# Fitting a nanobody to ParE

This site on the plasmid stabilization system protein ParE, from *Methylophilus rhizosphaerae*, poses a mixed chemical problem. Its helices set oily side chains among charged ones, beside a strand with polar backbone groups. A binder has to cover the oily surface while finding partners for any polar groups it takes away from water.

Target sequence: MQVIFTQGAIDDLSDLKQSLKPELWKTTKKELEDKLKFIEKNPLAQPVPLELQDINSDFRQGLTRYCRIIYEVVEDNIYIYLICNQARDLNAVFFRRMSQHKI

Starting nanobody: QVQLVESGGGLVQPGGSLRLSCAASGFTSGGYTIAWFRQAPGKEREGVSWLRVPLDSTTYVDSVKDRFTISRHNANNTVYLQMNMLKPEDTAIYYCAAARVVSYSVGKIKFDYWGQGTQVTVSS

A model of the two together, with the target as the first chain:
């Protein structure tokens, strides 16, 4: 099973890197990498985020101390749609992303 | 449309160093994996080092760990393999390869794009 980053997720990582102090970015990057390794090995073990259960139960989330990864398993692929600060309103961020981005 | 061009191979004495370059073009967006492979005469091609874009995480086979370093330049179009403390066993054609996926299971990645290869010879 393979991890595929959408352009939105790539932009999210760029935004995070620019908004975080270098020390926090270094820690955040490592935690994201570790979570992505876990998701690759256990893609169906992560829960559907509560904010999205009524809208689309196919999306799952992985959490780090600072970030949230929103992804979907489609066939043999794991699509990373969104990476955001946990403090952000997921409903607002997710719906804005889905209305703007084609994968 | 993805194109990979290697350079930097040559003849070097044992204990010496070389830096290989892989100029990559045609990647527009998304995450991908760049890897170096090598093939010695009479042997199967083997993976050596992997770098995953955009987080730039790396993996090495044990035989080159601590001697080789894979890196990506800030311009984002060139991936390097710095090879130090070279041994005769490192003699091979080195290939740059790319896949439009990010994977931490390096043995399971199918690489669709390959460079032409560059010869590295370690001999006294």
């Amino acid at each position: 099973m393979q991890v595929i980053f959408t352009q939105g997720a790539i932009d999210d990582l760029s935004d995070l890197k620019q908004s975080l102090k270098p020390e926090l970015w270094k820690t955040t990057k490592k935690e994201l990498e570790d979570k992505l390794k876990f998701i690759e090995k256990n893609p169906l073990a992560q829960p559907v985020p509560l904010e999205l259960q009524d809208i689309n139960s196919d999306f799952r989330q992985g959490l780090t101390r600072y970030c949230r990864i929103i992804y979907e398993v489609v066939e043999d692929n794991i699509y990373i749609y969104l990476i955001c600060n946990q403090a952000r309103d997921l409903n607002a961020v997710f719906f804005r992303r889905m209305s703007q981005h084609k994968i | 449309q993805v194109q990979l061009v290697e350079s930097g191979g040559g003849l070097v004495q044992p204990g010496g160093s070389l830096r290989l370059s892989c100029a990559a073009s045609g990647f527009t967006s998304g995450g991908y994996t760049i890897a170096w492979f090598r093939q010695a005469p009479g042997k199967e091609r083997e993976g050596v080092s992997w770098l995953r874009v955009p987080l730039d995480s790396t993996t090495y086979v044990d035989s080159v760990k601590d001697r080789f370093t894979i890196s990506r330049h800030n311009a984002n179009n060139t991936v390097y393999l710095q090879m130090n403390m070279l041994k005769p066993e490192d003699t091979a054609i080195y290939y740059c390869a790319a896949a439009r996926v990010v994977s931490y299971s390096v043995g399971k990645i199918k690489f669709d794009y390959w460079g032409q290869g560059t010869q590295v010879t370690v001999s006294s």

All structures here are modelled, and all effects on binding are predicted from them, not measured. Numbering runs sequentially along each chain, without an antibody scheme. Every substitution is made in the binder, on the best design so far, called the reference.

## The three CDR loops and the target helices

Problem 1. Does serine 29 to glycine make the binder stick better?

Solution. No, predicted binding stays roughly where it was. Ser29 in CDR1 lies against target Gln7 and hydrogen-bonds to it, whereas glycine only grazes it. That bond seems worth little, perhaps because water serves equally well. The starting design remains the reference.

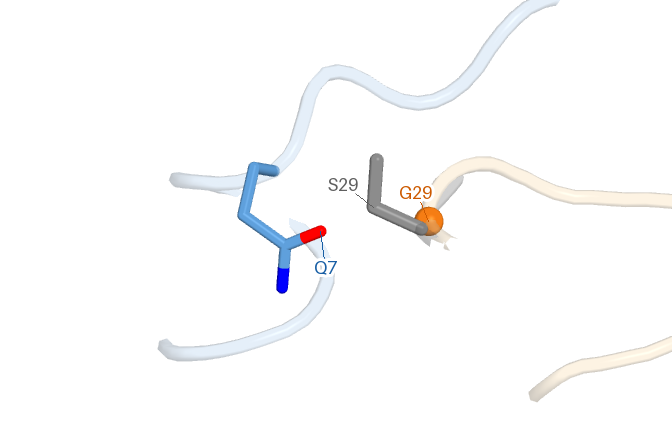
Serine 29 to glycine near target Gln7, with the old side chain gray, the new orange and target residues blue. Dashes in these pictures mark polar contacts in a single prediction; a bond that most other predictions lack is treated as absent in the text.

Problem 2. Is the design with leucine 55 to methionine and tyrosine 104 to tryptophan a poorer binder than the reference?

Solution. No, it is predicted to bind better. In CDR2, Met55 keeps leucine's contacts with target Lys29 and Glu33 but trades Leu13 and Trp25 for Leu32. In CDR3, Trp104 still covers target Leu36 and Lys37 and adds a hydrogen bond to Glu33, a natural partner for an indole NH. Either substitution could explain the gain, and both carry forward.

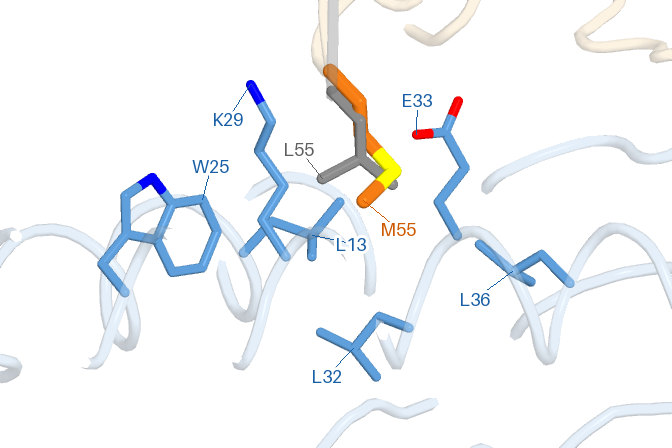
Leucine 55 to methionine among target Leu13, Trp25, Lys29, Leu32, Glu33 and Leu36.

Problem 3. Should I expect serine 29 to tyrosine with serine 103 to arginine to boost binding?

Solution. No, expect a steep decline. In the reference, Ser29 brushes target Gln7 and Ser103 hydrogen-bonds to target Glu40. The new design cannot be placed reliably on ParE. Crowding by a larger side chain is plausible, though neither substitution is isolated. Both are dropped.

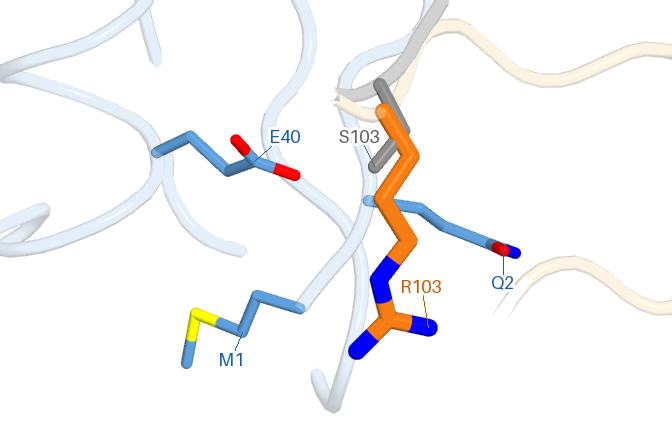
Serine 103 to arginine near target Met1, Gln2 and Glu40.

Problem 4. What is the verdict on serine 57 to threonine?

Solution. Neutral, by prediction. Both residues sit against target Glu33 and hydrogen-bond to it, so the shared hydroxyl probably matters more than the added methyl. Binder Arg52 gains a salt bridge to that glutamate without evident benefit, and Ser57 stays.

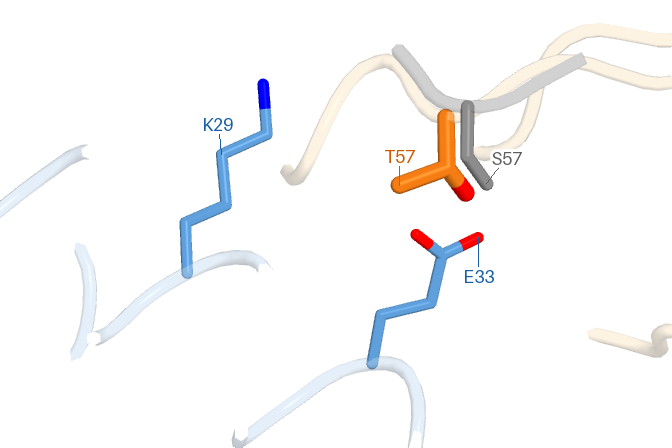
Serine 57 to threonine beside target Lys29 and Glu33.

Problem 5. Would tyrosine 32 to phenylalanine with tryptophan 104 to glycine be a step backward?

Solution. Yes, predicted binding worsens greatly, and no dependable bound arrangement emerges. Binder Tyr32 has no consistent target contact, while Trp104 spans target Glu33, Leu36 and Lys37. Losing the indole is the likelier cause, although the pair cannot prove it. Neither is kept.

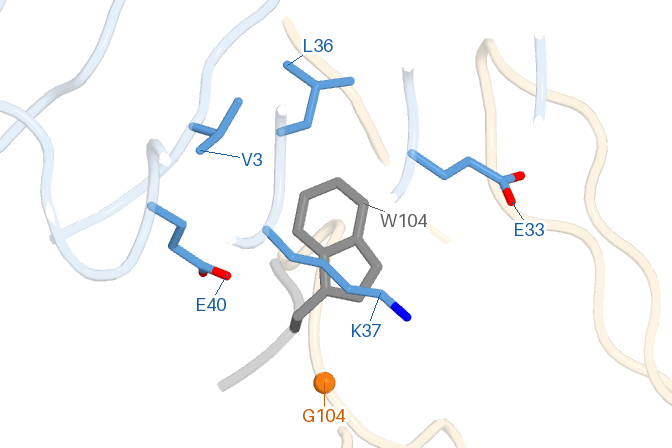
Tryptophan 104 to glycine among target Val3, Glu33, Leu36, Lys37 and Glu40.

## Along CDR3 and across to CDR2

Problem 6. Does lysine 108 to glycine help the binder hold its target?

Solution. No, it makes computed binding worse. Either residue makes only glancing contact with target Gln2, so the contacts do not explain the loss. Glycine may make CDR3 too flexible here. Lys108 stays.

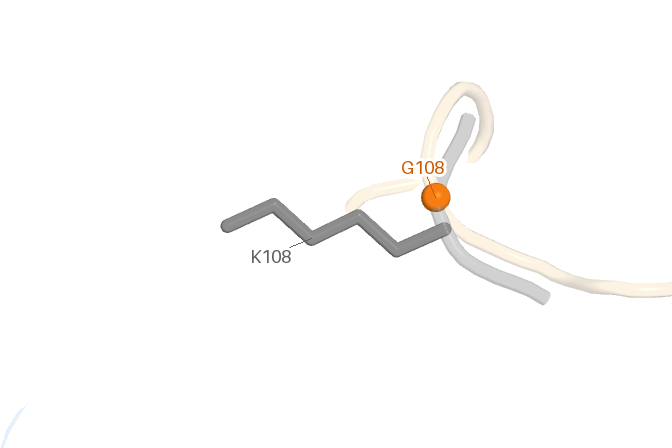
Lysine 108 to glycine, with no target residue near enough to draw.

Problem 7. Is the design with serine 103 to tyrosine and serine 105 to histidine a poorer binder?

Solution. Yes, far poorer in the prediction, with no trustworthy placement. Both serines hydrogen-bond to target Glu40, Ser105 through its backbone. Rings may not fit where the loop approaches this glutamate, though their separate effects are unknown. The reference stands.

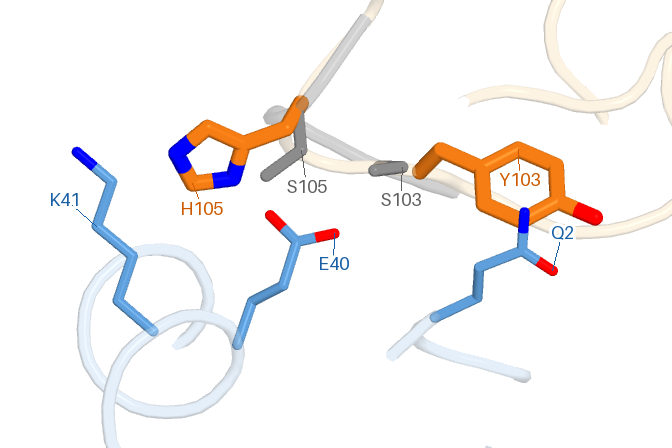
Serine 103 to tyrosine and serine 105 to histidine, overlaid on the reference pose near target Gln2, Glu40 and Lys41.

Problem 8. Should I expect stronger binding from isoleucine 109 to alanine?

Solution. No, expect a decline. Ile109 only skims target Gln2, and alanine has no lasting contact. Binder Trp104 settles against target Glu40, but binder Ser105 loses its backbone hydrogen bond to that residue. Isoleucine may therefore support the loop's shape, and it is retained.

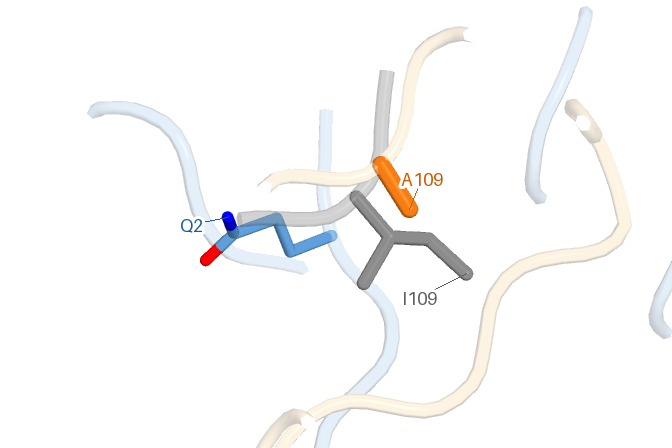
Isoleucine 109 to alanine near target Gln2.

Problem 9. What is the verdict on proline 54 to isoleucine with methionine 55 to asparagine?

Solution. Highly detrimental, as modelled. In the reference, Pro54 lightly meets target Ile10 and Leu13, while Met55 lies along target Lys29, Leu32 and Glu33. The new complex is too uncertain to read. Short, polar asparagine may replace methionine's nonpolar surface poorly, but the pair leaves that unproven. Both are discarded.

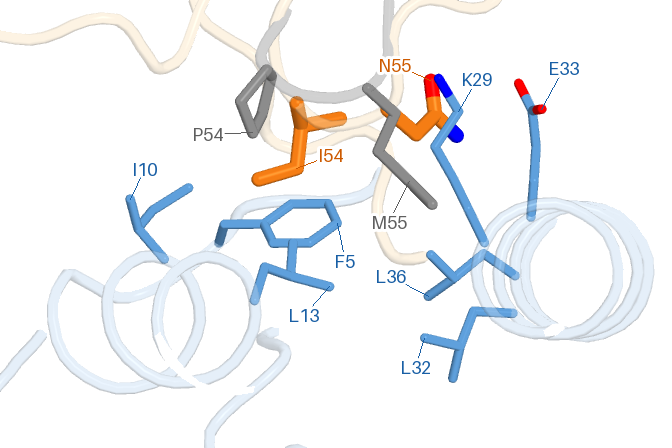
Proline 54 to isoleucine and methionine 55 to asparagine, overlaid on the reference pose near target Ile10, Leu13, Lys29, Leu32 and Glu33.

Problem 10. Would valine 101 to methionine with valine 102 to serine set this binder back?

Solution. Yes, predicted binding falls sharply, and the binder finds no convincing position. Val101 rests on target Gln2, while Val102 bonds backbone to backbone with target Val3 and contacts target Phe5. Valines favor extended backbones, so replacing them may disturb this strand pairing, and serine offers the phenyl ring little nonpolar surface. Both valines stay.

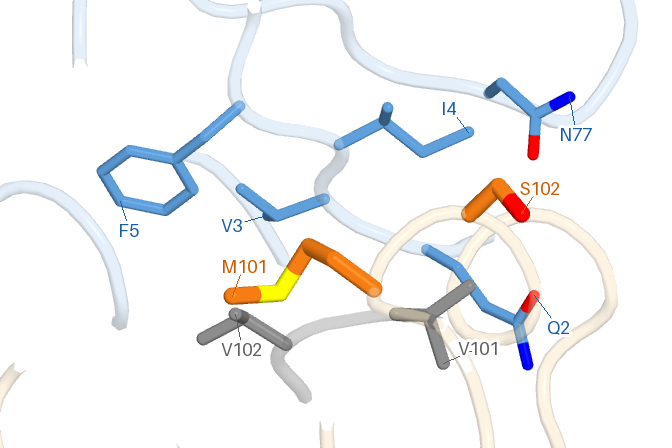
Valine 101 to methionine and valine 102 to serine, overlaid on the reference pose beside target Gln2, Val3, Ile4 and Phe5.

Problem 11. Does serine 103 to glycine make the binder stick better?

Solution. Yes, it improves predicted binding, despite giving up serine's hydrogen bond to target Glu40. Binder Trp104 now leans on that glutamate, and binder Gly30 gains a backbone hydrogen bond to target Gln7. Removing the side chain may let the loop seat better, consistent with the poor designs containing arginine or tyrosine here. Gly103 joins the reference.

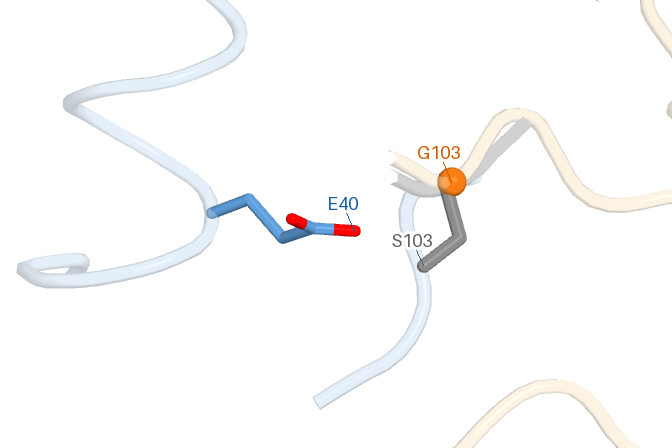
Serine 103 to glycine beside target Glu40.

## CDR1 and CDR2 on the helical surface

Problem 12. Is the glycine 30 to arginine design a poorer binder than the reference?

Solution. Yes, it is computed to be poorer. Glycine's backbone hydrogen bond to target Gln7 disappears, and arginine merely brushes target Phe5, Gln7 and Ile10. In this setting its charge apparently finds no partner to repay the loss. Gly30 stays.

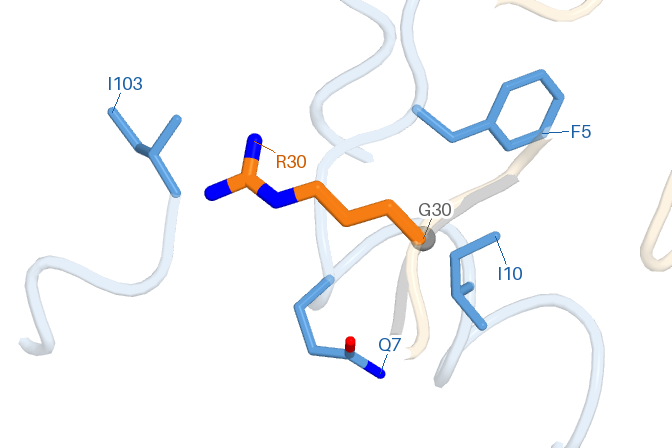
Glycine 30 to arginine near target Phe5, Gln7 and Ile10.

Problem 13. Should I expect a boost from serine 29 to glutamine with proline 54 to isoleucine?

Solution. Yes, a boost is predicted. Gln29 reaches farther than serine, hydrogen-bonding to target Gln7 and lying against it and Ile10. Ile54 meets target Leu13, a good nonpolar match, where proline met Ile10. Binder Met55 shifts its packing from target Lys29 to Leu36, and binder Gly30 loses its bond to target Gln7. Both substitutions carry forward, with the credit unresolved. Since Ile54 is tolerated here, Asn55 looks the likelier liability in Problem 9.

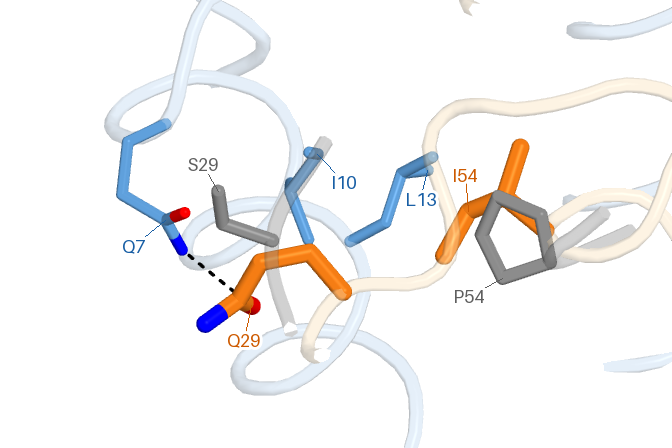
Serine 29 to glutamine and proline 54 to isoleucine near target Gln7, Ile10 and Leu13.

Problem 14. What is the verdict on serine 57 to asparagine?

Solution. Detrimental, by prediction. Asparagine still hydrogen-bonds to target Glu33, but binder Arg52 loses its salt bridge there. Packing also shifts around binder Gln29, Ile54 and Met55, with both gains and losses. The larger amide may disturb an arrangement that accommodates serine or threonine. Ser57 remains.

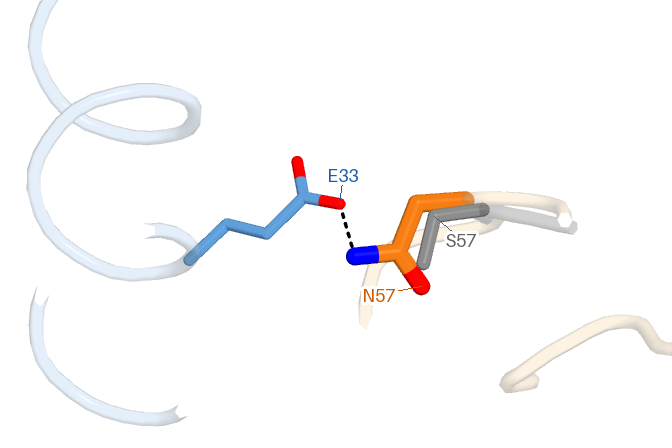
Serine 57 to asparagine beside target Glu33.

Problem 15. Would glycine 30 to arginine be a step backward on the present reference?

Solution. No, it is a predicted step forward. Where glycine hardly reaches target Ile10, Arg30 lies against it, bonds to its backbone, forms a salt bridge with target Asp11 and hydrogen-bonds to target Ser14. Binder Arg100 gains a bond to the backbone of target Phe5, while binder Gln29 loses its packing against target Gln7. Only Gln29 and Ile54 distinguish this design from that of Problem 12, so they presumably help position the arginine. Arg30 is adopted.

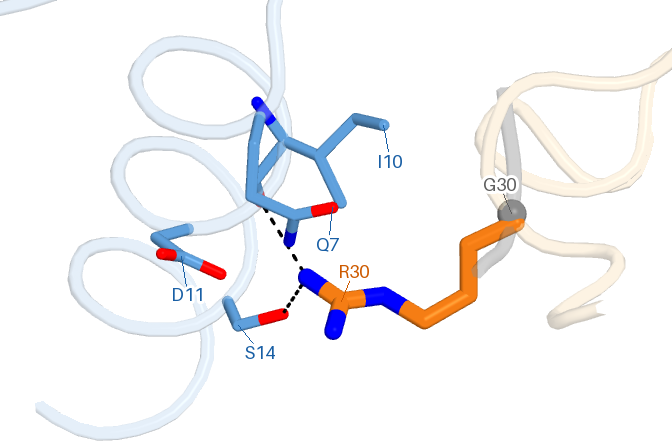
Glycine 30 to arginine near target Gln7, Ile10, Asp11 and Ser14.

## Around the target's acidic side chains

Problem 16. Does tryptophan 104 to lysine improve the binder's grip?

Solution. No, predicted binding is much worse, with no reliable complex. Lysine might seem suited to target Glu33 and Glu40, but tryptophan already hydrogen-bonds to both, the latter through its backbone, while covering target Leu36 and Lys37. A thin, flexible chain probably cannot replace that broad surface. Trp104 stays.

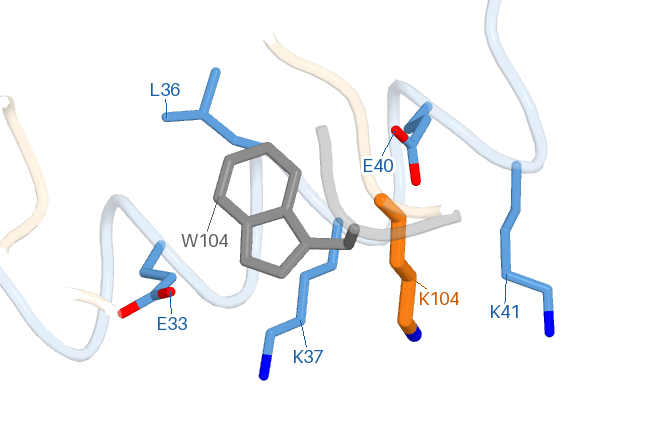
Tryptophan 104 to lysine, overlaid on the reference pose among target Glu33, Leu36, Lys37, Glu40 and Lys41.

Problem 17. Is the arginine 30 to serine design a poorer binder?

Solution. No, it is predicted to be about equivalent. Serine keeps the packing against target Ile10 but loses arginine's salt bridge and hydrogen bonds. Covering that isoleucine may be what counts, with the polar bonds roughly repaying their cost in shed water and lost motion. The reference keeps Arg30.

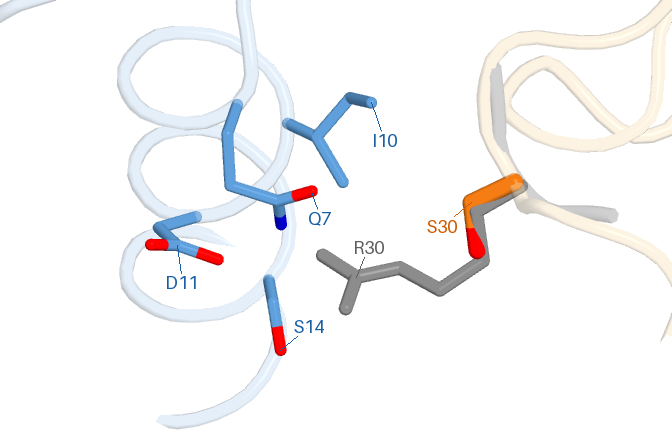
Arginine 30 to serine near target Gln7, Ile10, Asp11 and Ser14.

Problem 18. Should I expect methionine 55 to leucine with tryptophan 104 to leucine to boost binding?

Solution. No, expect a large decline. The backbone hydrogen bonds to target Lys29 and Glu40 survive, and Leu104 still meets target Leu36 and Lys37. However, both positions lose contact with target Glu33, and position 104 no longer covers target Glu40. The starting design accommodates Leu55, which casts suspicion on the missing indole without isolating it. Neither substitution is kept.

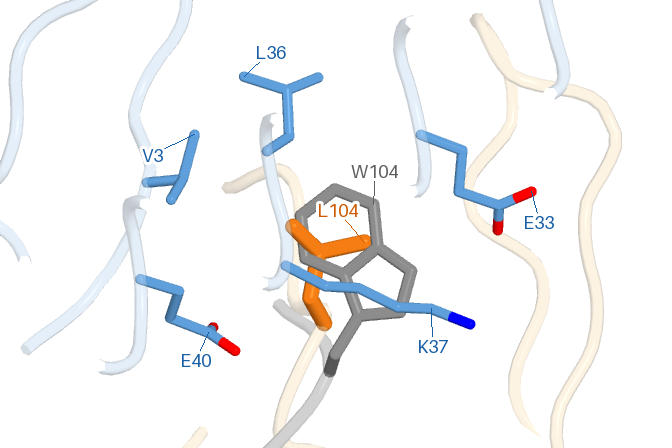
Tryptophan 104 to leucine among target Val3, Glu33, Leu36, Lys37 and Glu40.

## The whole interface

The best design comes from Problem 15 and carries Gln29, Arg30, Ile54, Met55, Gly103 and Trp104. Its interface is confidently modelled, and its predicted binding is far better than the starting design's.

Final sequence: QVQLVESGGGLVQPGGSLRLSCAASGFTQRGYTIAWFRQAPGKEREGVSWLRVIMDSTTYVDSVKDRFTISRHNANNTVYLQMNMLKPEDTAIYYCAAARVVGWSVGKIKFDYWGQGTQVTVSS

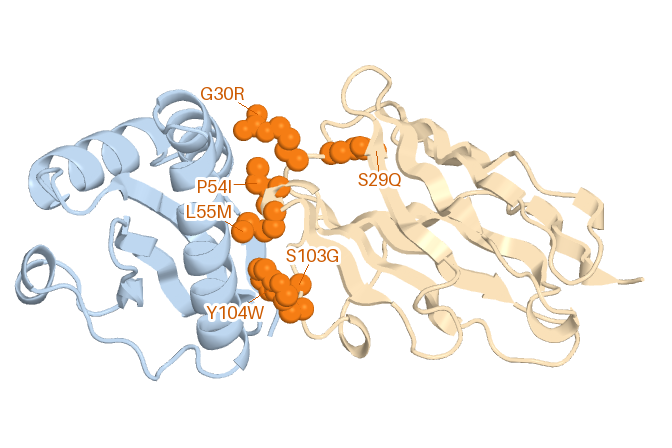
The final complex, with the target pale blue, the binder pale orange and side chains that differ from the start as orange spheres.

The predictions favor a broad aromatic side chain at binder position 104, preferably tryptophan, spanning the target helix from Glu33 to Glu40. Its neighbours are best kept small, with glycine at 103 and serine at 105, while valines at 101 and 102 suit the target strand. In CDR2, they favor nonpolar Ile54 and Met55, plus a small hydroxyl residue at 57 that shares target Glu33 with binder Arg52. In CDR1, arginine or serine at 30 can cover target Ile10 when binder Gln29 and Ile54 are present.

The predictions discourage nonaromatic residues at 104, bulk beside it, and asparagine at 57 or, less certainly, 55. They also discourage replacing the valine pair or trimming binder Lys108 or Ile109, which appear to matter despite scarcely meeting the target.